# Side-chain replacements in an antibody against a tetratricopeptide repeat protein

The target was a tetratricopeptide repeat group 5 domain-containing protein from Bacilli, or possibly one domain of it: MSSEELEDALLGLGSTYRTLGEYEKSKQIFLKGMETYPDNKAIQTFYAMTLYNLKEHSKAMEILLNCLTETTKDPAILSYRKAIDFYSNQLDRLWK

The starting binder was an antibody Fv, numbered sequentially along each chain: VH: EVQLVQSGAEVKKPGASVKVSCKASGYTSSLYFDYWVRQAPGQGLEWIGEIFPFAGYQNFNEKFKSRATLTVDTSTSTAYLELSSLRSEDTAVYYCARDDTTDYWGQGTLVTVSS VL: DIQMTQSPSSLSASVGDRVTITCKASQNVKNYFAWFQQKPGKAPKGLIYSADVLHSGVPSRFSGSGSGTDFTLTISSLQPEDFATYYCQQDYGDRITFGQGTKVEIK

The predicted pose of the binder on its target:
Amino acid sequence: MSSEELEDALLGLGSTYRTLGEYEKSKQIFLKGMETYPDNKAIQTFYAMTLYNLKEHSKAMEILLNCLTETTKDPAILSYRKAIDFYSNQLDRLWK
Amino acid sequence: EVQLVQSGAEVKKPGASVKVSCKASGYTSSLYFDYWVRQAPGQGLEWIGEIFPFAGYQNFNEKFKSRATLTVDTSTSTAYLELSSLRSEDTAVYYCARDDTTDYWGQGTLVTVSS
Amino acid sequence: DIQMTQSPSSLSASVGDRVTITCKASQNVKNYFAWFQQKPGKAPKGLIYSADVLHSGVPSRFSGSGSGTDFTLTISSLQPEDFATYYCQQDYGDRITFGQGTKVEIK
Repeated sequence: MSSEELEDALLGLGSTYRTLGEYEKSKQIFLKGMETYPDNKAIQTFYAMTLYNLKEHSKAMEILLNCLTETTKDPAILSYRKAIDFYSNQLDRLWK
Repeated sequence: EVQLVQSGAEVKKPGASVKVSCKASGYTSSLYFDYWVRQAPGQGLEWIGEIFPFAGYQNFNEKFKSRATLTVDTSTSTAYLELSSLRSEDTAVYYCARDDTTDYWGQGTLVTVSS
Repeated sequence: DIQMTQSPSSLSASVGDRVTITCKASQNVKNYFAWFQQKPGKAPKGLIYSADVLHSGVPSRFSGSGSGTDFTLTISSLQPEDFATYYCQQDYGDRITFGQGTKVEIK
């Protein structure tokens, strides 16, 4: 199986488990996918959806915000890139 | 459009302090990081530290942490670097810069430390 | 600290040449990576951010590529105003670090 075929298969299997409600199985597939293909933003995005289903909302948001800032070409978002990344892993923190 | 204007050149004796200002105009982002970089004569760029005043966040190059103070007056959009206990090796051009992905840089402030 | 190593340290080139400068990070910085140009007596000027995005007003002959640890700045057709020192920068780790610089000189 080629690297591209395995990449697509992991994404597809993880997504199928998620839509069937097998959220823990979905999570394990996406964790393997991210370990093997750490630069694939589609795998990371689908992983965040599974984390949402698992009620890990803060981690899901962190992943999606980092994906946004790493991939966007929108000048308005880019002008706030550092601030978005700064808050992404501390969304629940209250600031003075 | 966006302009960062720094205070003028300074000549200091060893052991003194210097405070460099950096006023931004034309900048429209409401959440920004300011950072400071210096360049000794004939040398490369050296990061001093950064400040995000909206969260009370600062971070420093360990080399400067005990001697550098960063502040921002957000009402005037002016950043300040204060460096104390100056030595001759602190002679450099000091630059302010704004934003994490941008090229907005001040014109530089020469600080000369000599007896 | 994340070390940034540029290659070459200097180069000589003629107007019209294709120029390639590389920068290697000591650990993965993803695309939190930028290129700067500095002329003598002037502040650095941003060229490229997020590894491959041109700053507004930067000529299209400049391009950036790479992610992770290996990054490249390319000038497709060198112009007289491009003779300068170029610095790479990472902003992924706790501290911002710069490469040592690459001086591009007229041949």

The site was mostly helical. The heavy chain covered the target's Tyr80, Phe86, Tyr87 and Trp95, while the light chain met its Glu70, Lys73, Leu78, Arg81 and Asp85. The target's Lys82 formed salt bridges with heavy-chain Glu50 and light-chain Asp91.

All structures and outcomes were computed, and none was measured in a laboratory.

## Trial 1

Glutamate was put in place of heavy-chain Asp100, a CDR-H3 residue hydrogen-bonded to the backbone of the target's Lys82. Predicted affinity was essentially unchanged. The longer side chain found no lasting partner, which suggested that the original bond contributed little. Aspartate was retained.

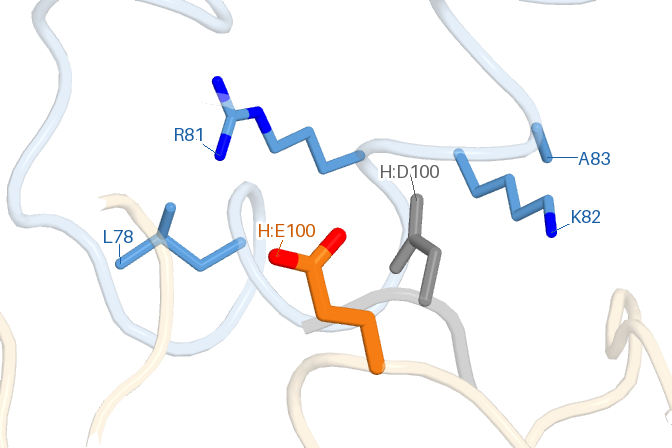
Glutamate in place of heavy-chain Asp100 near the target's Leu78, Arg81, Lys82 and Ala83, with the old side chain gray, the new one orange and target residues blue. Here and below, any dashes link polar atoms that lie close in one sampled model; the text counts only contacts that most of the models share.

## Trial 2

Heavy-chain Phe33, in CDR-H1, lay against the target's Lys82 and Phe86. With isoleucine in its place, predicted affinity was lower. Isoleucine reached only Lys82, and heavy-chain Thr101 lost its hydrogen bond to the backbone of the target's Leu78. A branched side chain probably covered this surface less well than a flat ring. Phenylalanine stayed.

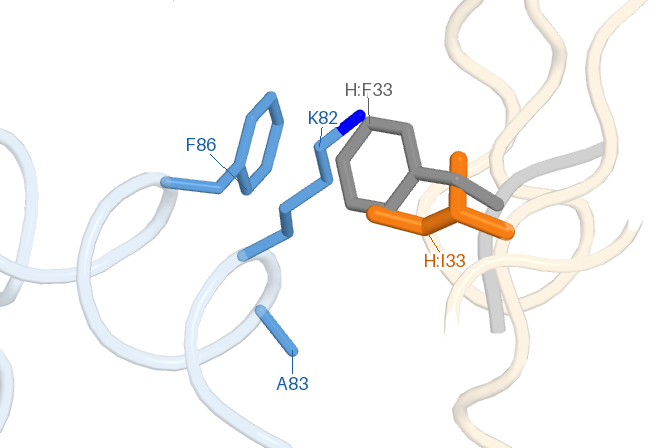
Isoleucine in place of heavy-chain Phe33, with the target's Lys82, Ala83 and Phe86.

## Trial 3

Isoleucine was tried in place of heavy-chain Leu31, which rested on the target's Tyr80 from CDR-H1. The replacement made no appreciable difference to predicted affinity and was not kept. Isoleucine also met Tyr80, so either isomer apparently supplied enough nonpolar surface.

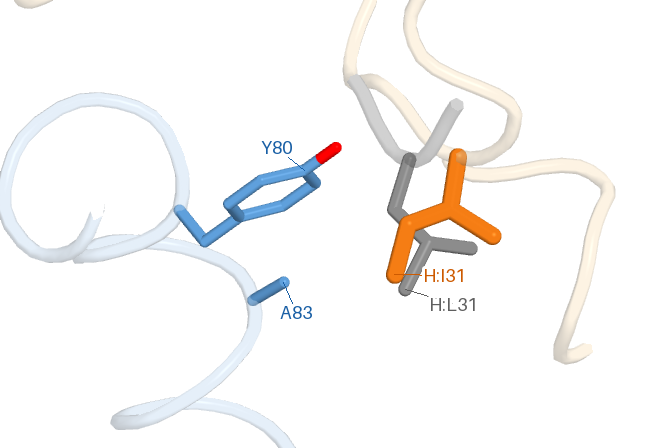
Isoleucine in place of heavy-chain Leu31, with the target's Tyr80 and Ala83.

## Trial 4

This trial put proline in place of heavy-chain Asp103, isoleucine in place of light-chain Val29, glutamate in place of light-chain His55 and glycine in place of light-chain Asp94. None of these loop residues had been in steady contact with the target.

Predicted affinity held level, and the set was dropped. The new residues also stayed clear of the target. Heavy-chain Thr101 again lost its backbone hydrogen bond, so that loss alone seemed unlikely to explain trial 2.

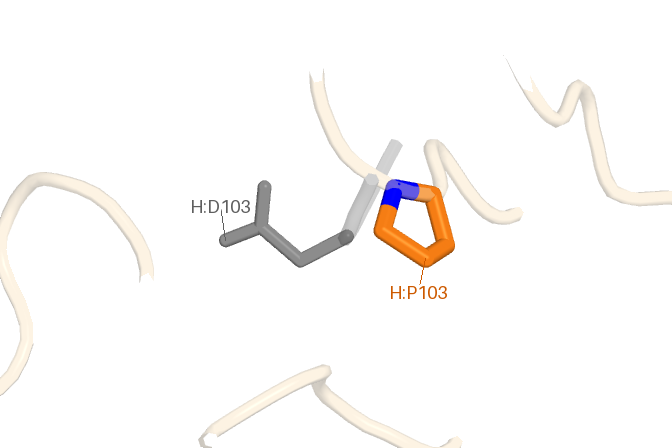
Proline in place of heavy-chain Asp103, with no target residue close enough to be drawn.

## Trial 5

Lysine was put in place of heavy-chain Leu31, the neighbor of the target's Tyr80. Predicted affinity was about the same, and leucine remained. Lysine preserved the Tyr80 contact, probably through its methylene groups, and added a hydrogen bond to the target's Ser79. Such a bond may gain little when water can satisfy the same groups.

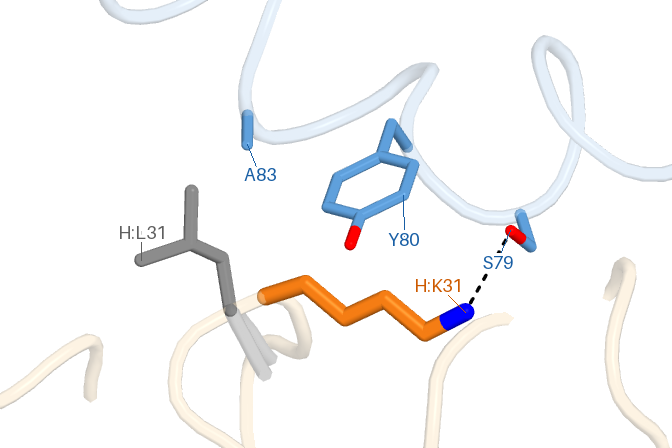
Lysine in place of heavy-chain Leu31, with the target's Ser79, Tyr80 and Ala83.

## Trial 6

The heavy chain received phenylalanine in place of Ser29 and leucine in place of Phe54, which had grazed the target's Tyr80 and Tyr87, respectively. The light chain received leucine in place of Val53, which had brushed the target's Lys73, and tyrosine in place of His55, which lay off the interface.

The combination left predicted affinity where it was and was set aside. Leu54 only skimmed the target's Tyr87 and Leu53 its Leu78, while the new rings found no partner. Elsewhere, heavy-chain Tyr32 and Asp100 gained packing contacts, but heavy-chain Thr101 and light-chain Asp52 lost polar ones, perhaps an even exchange.

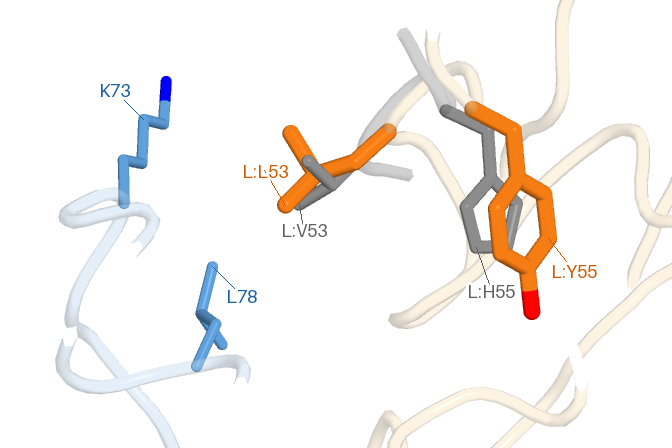
Leucine in place of light-chain Val53 and tyrosine in place of light-chain His55, with the target's Lys73 and Leu78.

## Trial 7

Histidine was tried in place of light-chain Val53, at the edge of the target's Lys73 in CDR-L2. No clear change in predicted affinity followed, so valine stayed. The ring made only glancing contact with the target's Thr72, Lys73 and Leu78. Light-chain Asp52 lost its salt bridge to Lys73, as in trial 6, suggesting that this pair was dispensable.

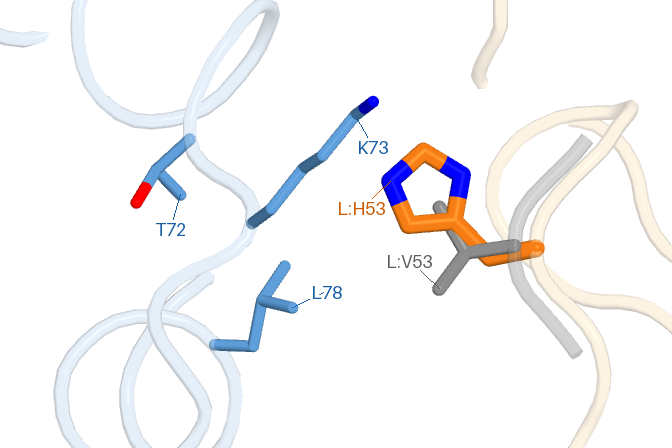
Histidine in place of light-chain Val53, with the target's Thr72, Lys73 and Leu78.

## Trial 8

Glutamine was put in place of heavy-chain Phe54, the CDR-H2 residue that grazed the target's Tyr87. Predicted affinity was higher, and this became the best design so far.

Glutamine formed a hydrogen bond to Tyr87. Tyrosine offers a hydroxyl as well as a ring, and a flexible amide probably suited this position better than a hydrophobic group that hardly reached its neighbor.

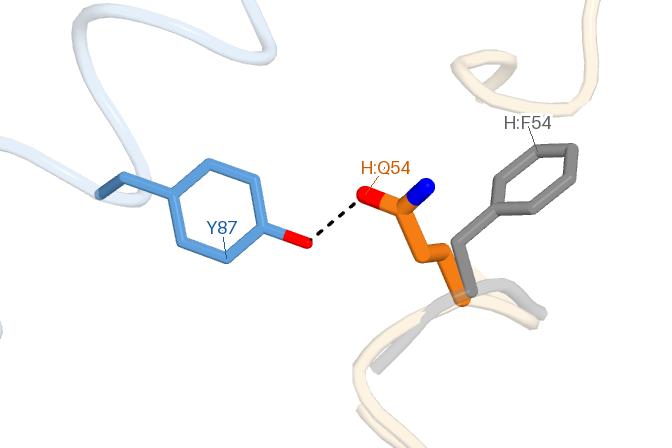
Glutamine in place of heavy-chain Phe54, with the target's Tyr87.

## Trial 9

Leucine was put in place of heavy-chain Gln54, glycine in place of heavy-chain Thr102 and leucine in place of light-chain Val53. In the best design so far, Gln54 bonded to the target's Tyr87, Thr102 had no regular partner and Val53 leaned on the target's Leu78.

Predicted affinity was comparable, and the set was not adopted. Leu54 lost the hydrogen bond, and Gly102 made no contact. Meanwhile, Leu53 settled against the target's Lys73, and light-chain Tyr32 gained a hydrogen bond to the target's Thr69. These gains may have offset the loss, but the Tyr87 bond evidently was not essential.

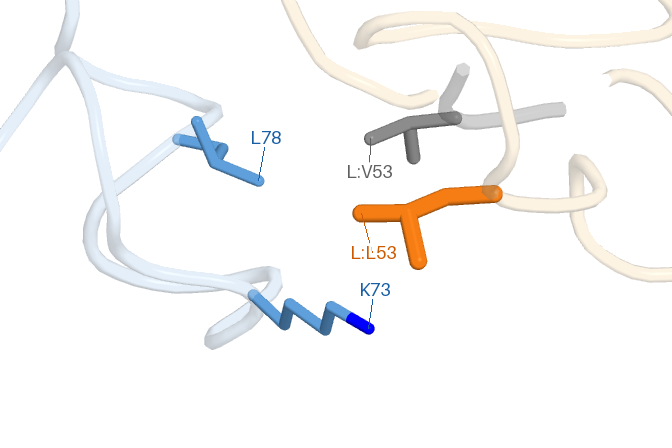
Leucine in place of light-chain Val53, with the target's Lys73 and Leu78.

## Trial 10

Heavy-chain Ser29 lightly touched the target's Tyr80. Tyrosine in its place left predicted affinity much as before and was not kept. Like phenylalanine in trial 6, it failed to engage the target, suggesting that this position was poorly placed to present a ring.

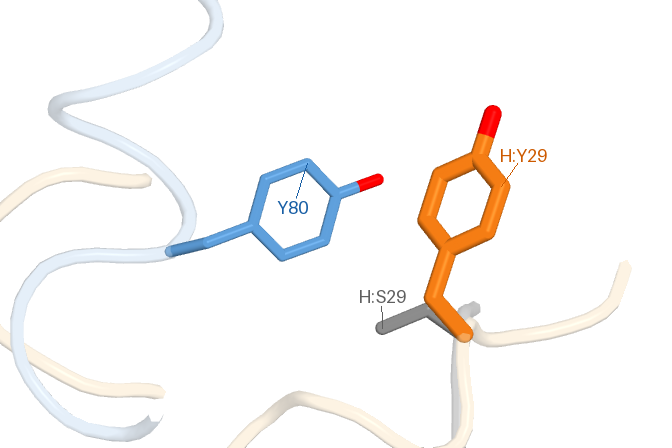
Tyrosine in place of heavy-chain Ser29, with the target's Tyr80.

## Trial 11

Tyrosine was tried in place of heavy-chain Asp99, which lay against the target's Lys82 in the best design so far. Predicted affinity hardly moved, and aspartate stayed. The ring contacted both Arg81 and Lys82 of the target, and heavy-chain Asp100 and Thr101 gained hydrogen bonds to its Ser79. The added contacts did not explain the flat result.

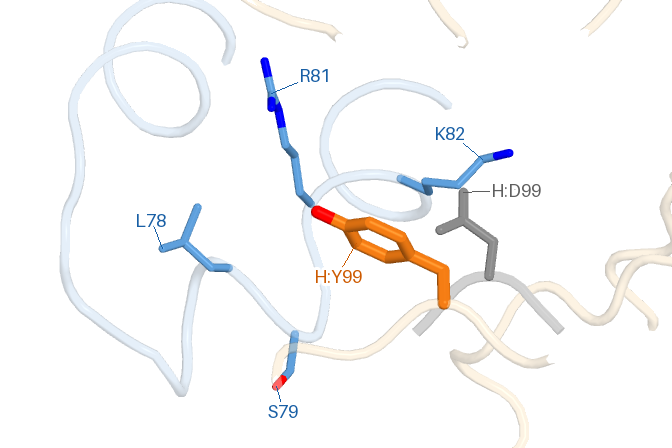
Tyrosine in place of heavy-chain Asp99, with the target's Leu78, Ser79, Arg81 and Lys82.

## Trial 12

Tyrosine was put in place of heavy-chain Phe33, which spanned the target's Lys82 and Phe86. Predicted affinity was similar, and phenylalanine was retained.

Tyrosine kept only the Lys82 contact, while heavy-chain Phe52 gained one with the target's Ala83. Isoleucine had also lost Phe86 but had fared worse, so an aromatic ring beside Lys82 may have mattered more than reaching Phe86.

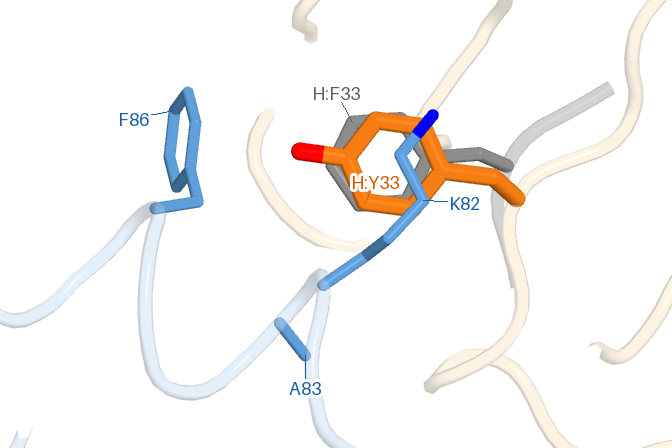
Tyrosine in place of heavy-chain Phe33, with the target's Lys82, Ala83 and Phe86.

## Trial 13

This trial combined alanine in place of heavy-chain Ser29, lysine in place of heavy-chain Phe33 and aspartate in place of light-chain Ser50. The old residues had, respectively, brushed the target's Tyr80, covered its Lys82 and Phe86, and hydrogen-bonded to its Arg81.

Predicted affinity was far lower, and the variant was discarded. Its binding position was too uncertain for contacts to be assigned. Lys33 was a plausible cause, since it removed the ring and brought a positive charge toward the target's Lys82, but its effect was not isolated.

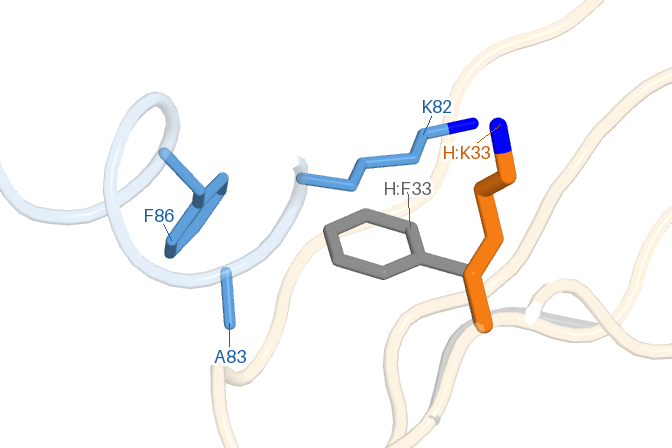
Lysine in place of heavy-chain Phe33, laid onto the earlier design's pose, with the target's Lys82, Ala83 and Phe86.

## Trial 14

Glutamate was put in place of heavy-chain Asp100, valine in place of heavy-chain Thr101 and leucine in place of light-chain Val53. At this stage Asp100 grazed the target's Ser79, Thr101 rested against it, and Val53 met the target's Leu78.

The variant had higher predicted affinity and became the best design so far. Glu100 had no consistent partner, Val101 skimmed the target's Leu78, and Leu53 lay against its Lys73. Light-chain Tyr32 gained a hydrogen bond to the target's Thr69, while light-chain Asp52 lost its salt bridge.

Valine has a methyl where threonine has a hydroxyl, which may have suited the surface near Leu78. The other replacements had appeared in neutral trials, but on different backgrounds, so valine could not be credited alone.

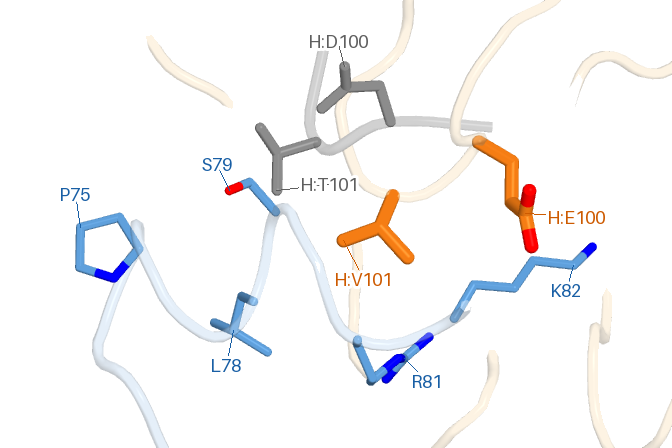
Valine in place of heavy-chain Thr101 and glutamate in place of heavy-chain Asp100, with the target's Pro75, Leu78, Ser79, Arg81 and Lys82.

## Trial 15

Heavy-chain CDR-H2 received glutamine in place of Glu50, leucine in place of Ala55 and methionine in place of Tyr57. Glu50 had paired with the target's Lys82, Ala55 had touched its Phe86 and Trp95, and Tyr57 its Phe86. Glutamate was also put in place of light-chain Tyr49, a framework residue against the target's Leu78.

Predicted affinity was much lower, and none of these replacements was kept. Gln50 lost the salt bridge, Leu55 shifted to the target's Tyr87, and heavy-chain Gln54 lost its hydrogen bond. Met57 still met Phe86, but Glu49 scarcely reached Leu78. Losing a charge pair, crowding the aromatic patch and setting a carboxylate beside leucine could each have contributed.

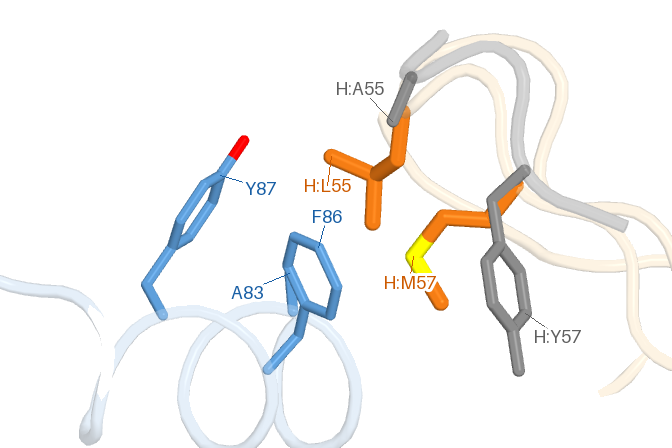
Leucine in place of heavy-chain Ala55 and methionine in place of heavy-chain Tyr57, with the old binder laid onto the new pose and the target's Ala83, Phe86 and Tyr87 drawn.

## Trial 16

The heavy chain received isoleucine in place of Ser30 and valine in place of Ala55, and the light chain glycine in place of Asp94 and methionine in place of Ile96. Ala55 had contacted the target's Phe86 and Trp95, Ile96 had grazed its Lys82, and the others had no regular partner.

Predicted affinity was higher, and the whole set was carried forward. Val55 kept alanine's contacts and added the target's Tyr87, while the other new residues stayed off the target. Heavy-chain Tyr32 gained contact with the target's Tyr80, and light-chain Asp91 packed against its Lys82. Compact valine may have filled the aromatic patch without the displacement seen with leucine, although neither was tested alone.

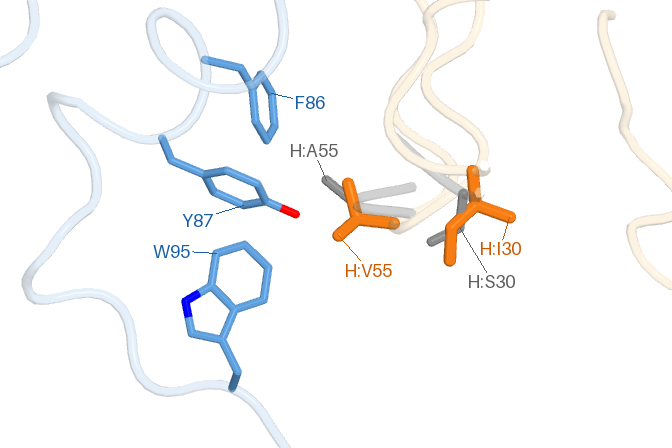
Valine in place of heavy-chain Ala55 and isoleucine in place of heavy-chain Ser30, with the target's Phe86, Tyr87 and Trp95.

## The resulting design

The best design overall came from trial 16: VH: EVQLVQSGAEVKKPGASVKVSCKASGYTSILYFDYWVRQAPGQGLEWIGEIFPQVGYQNFNEKFKSRATLTVDTSTSTAYLELSSLRSEDTAVYYCARDEVTDYWGQGTLVTVSS VL: DIQMTQSPSSLSASVGDRVTITCKASQNVKNYFAWFQQKPGKAPKGLIYSADLLHSGVPSRFSGSGSGTDFTLTISSLQPEDFATYYCQQDYGGRMTFGQGTKVEIK

It carried heavy-chain Ile30, Gln54, Val55, Glu100 and Val101, and light-chain Leu53, Gly94 and Met96. Its predicted affinity was far higher than at the start, although the modelled interface was only moderately certain. In this model, Glu100 formed a salt bridge with the target's Arg81, and Val101 lay against its Leu78 and Ser79.

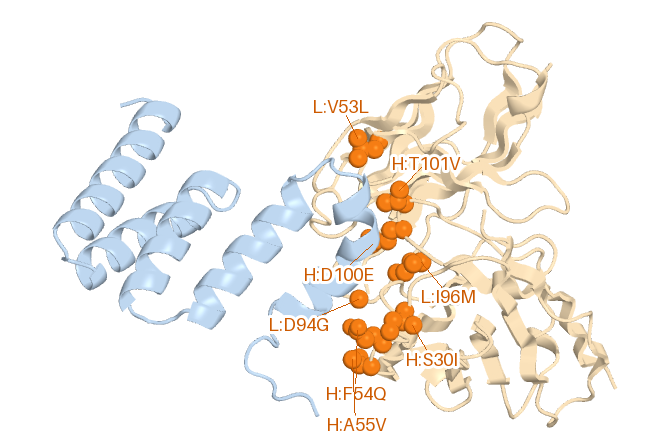
The whole final complex, with the target pale blue, the binder pale orange and side chains that differ from the start as orange spheres.

## What the predictions favored at this site

Around the target's Lys82, the predictions favored an aromatic ring at heavy-chain position 33, with acidic partners retained at heavy-chain 50 and light-chain 91. The target's Phe86, Tyr87 and Trp95 suited the heavy-chain rings at 52 and 57, a compact hydrophobic residue at 55 and a hydrogen-bonding amide at 54.

The target's Leu78 was covered by light-chain Tyr49 and heavy-chain Val101. Light-chain Lys30, Asn31 and Tyr32 supplied charge and hydrogen bonds around the target's Glu70, Arg81 and Asp85, though they were never varied. Heavy-chain position 31 accepted leucine, isoleucine or lysine against the target's Tyr80.

The clearest thing to avoid was isoleucine at heavy-chain 33. Lysine there, removal of the heavy-chain Glu50 charge, leucine at heavy-chain 55 and acids at light-chain 49 or 50 were suspect, but only on evidence from combined replacements. Larger rings at heavy-chain 29 and 99 or light-chain 53 brought no predicted benefit.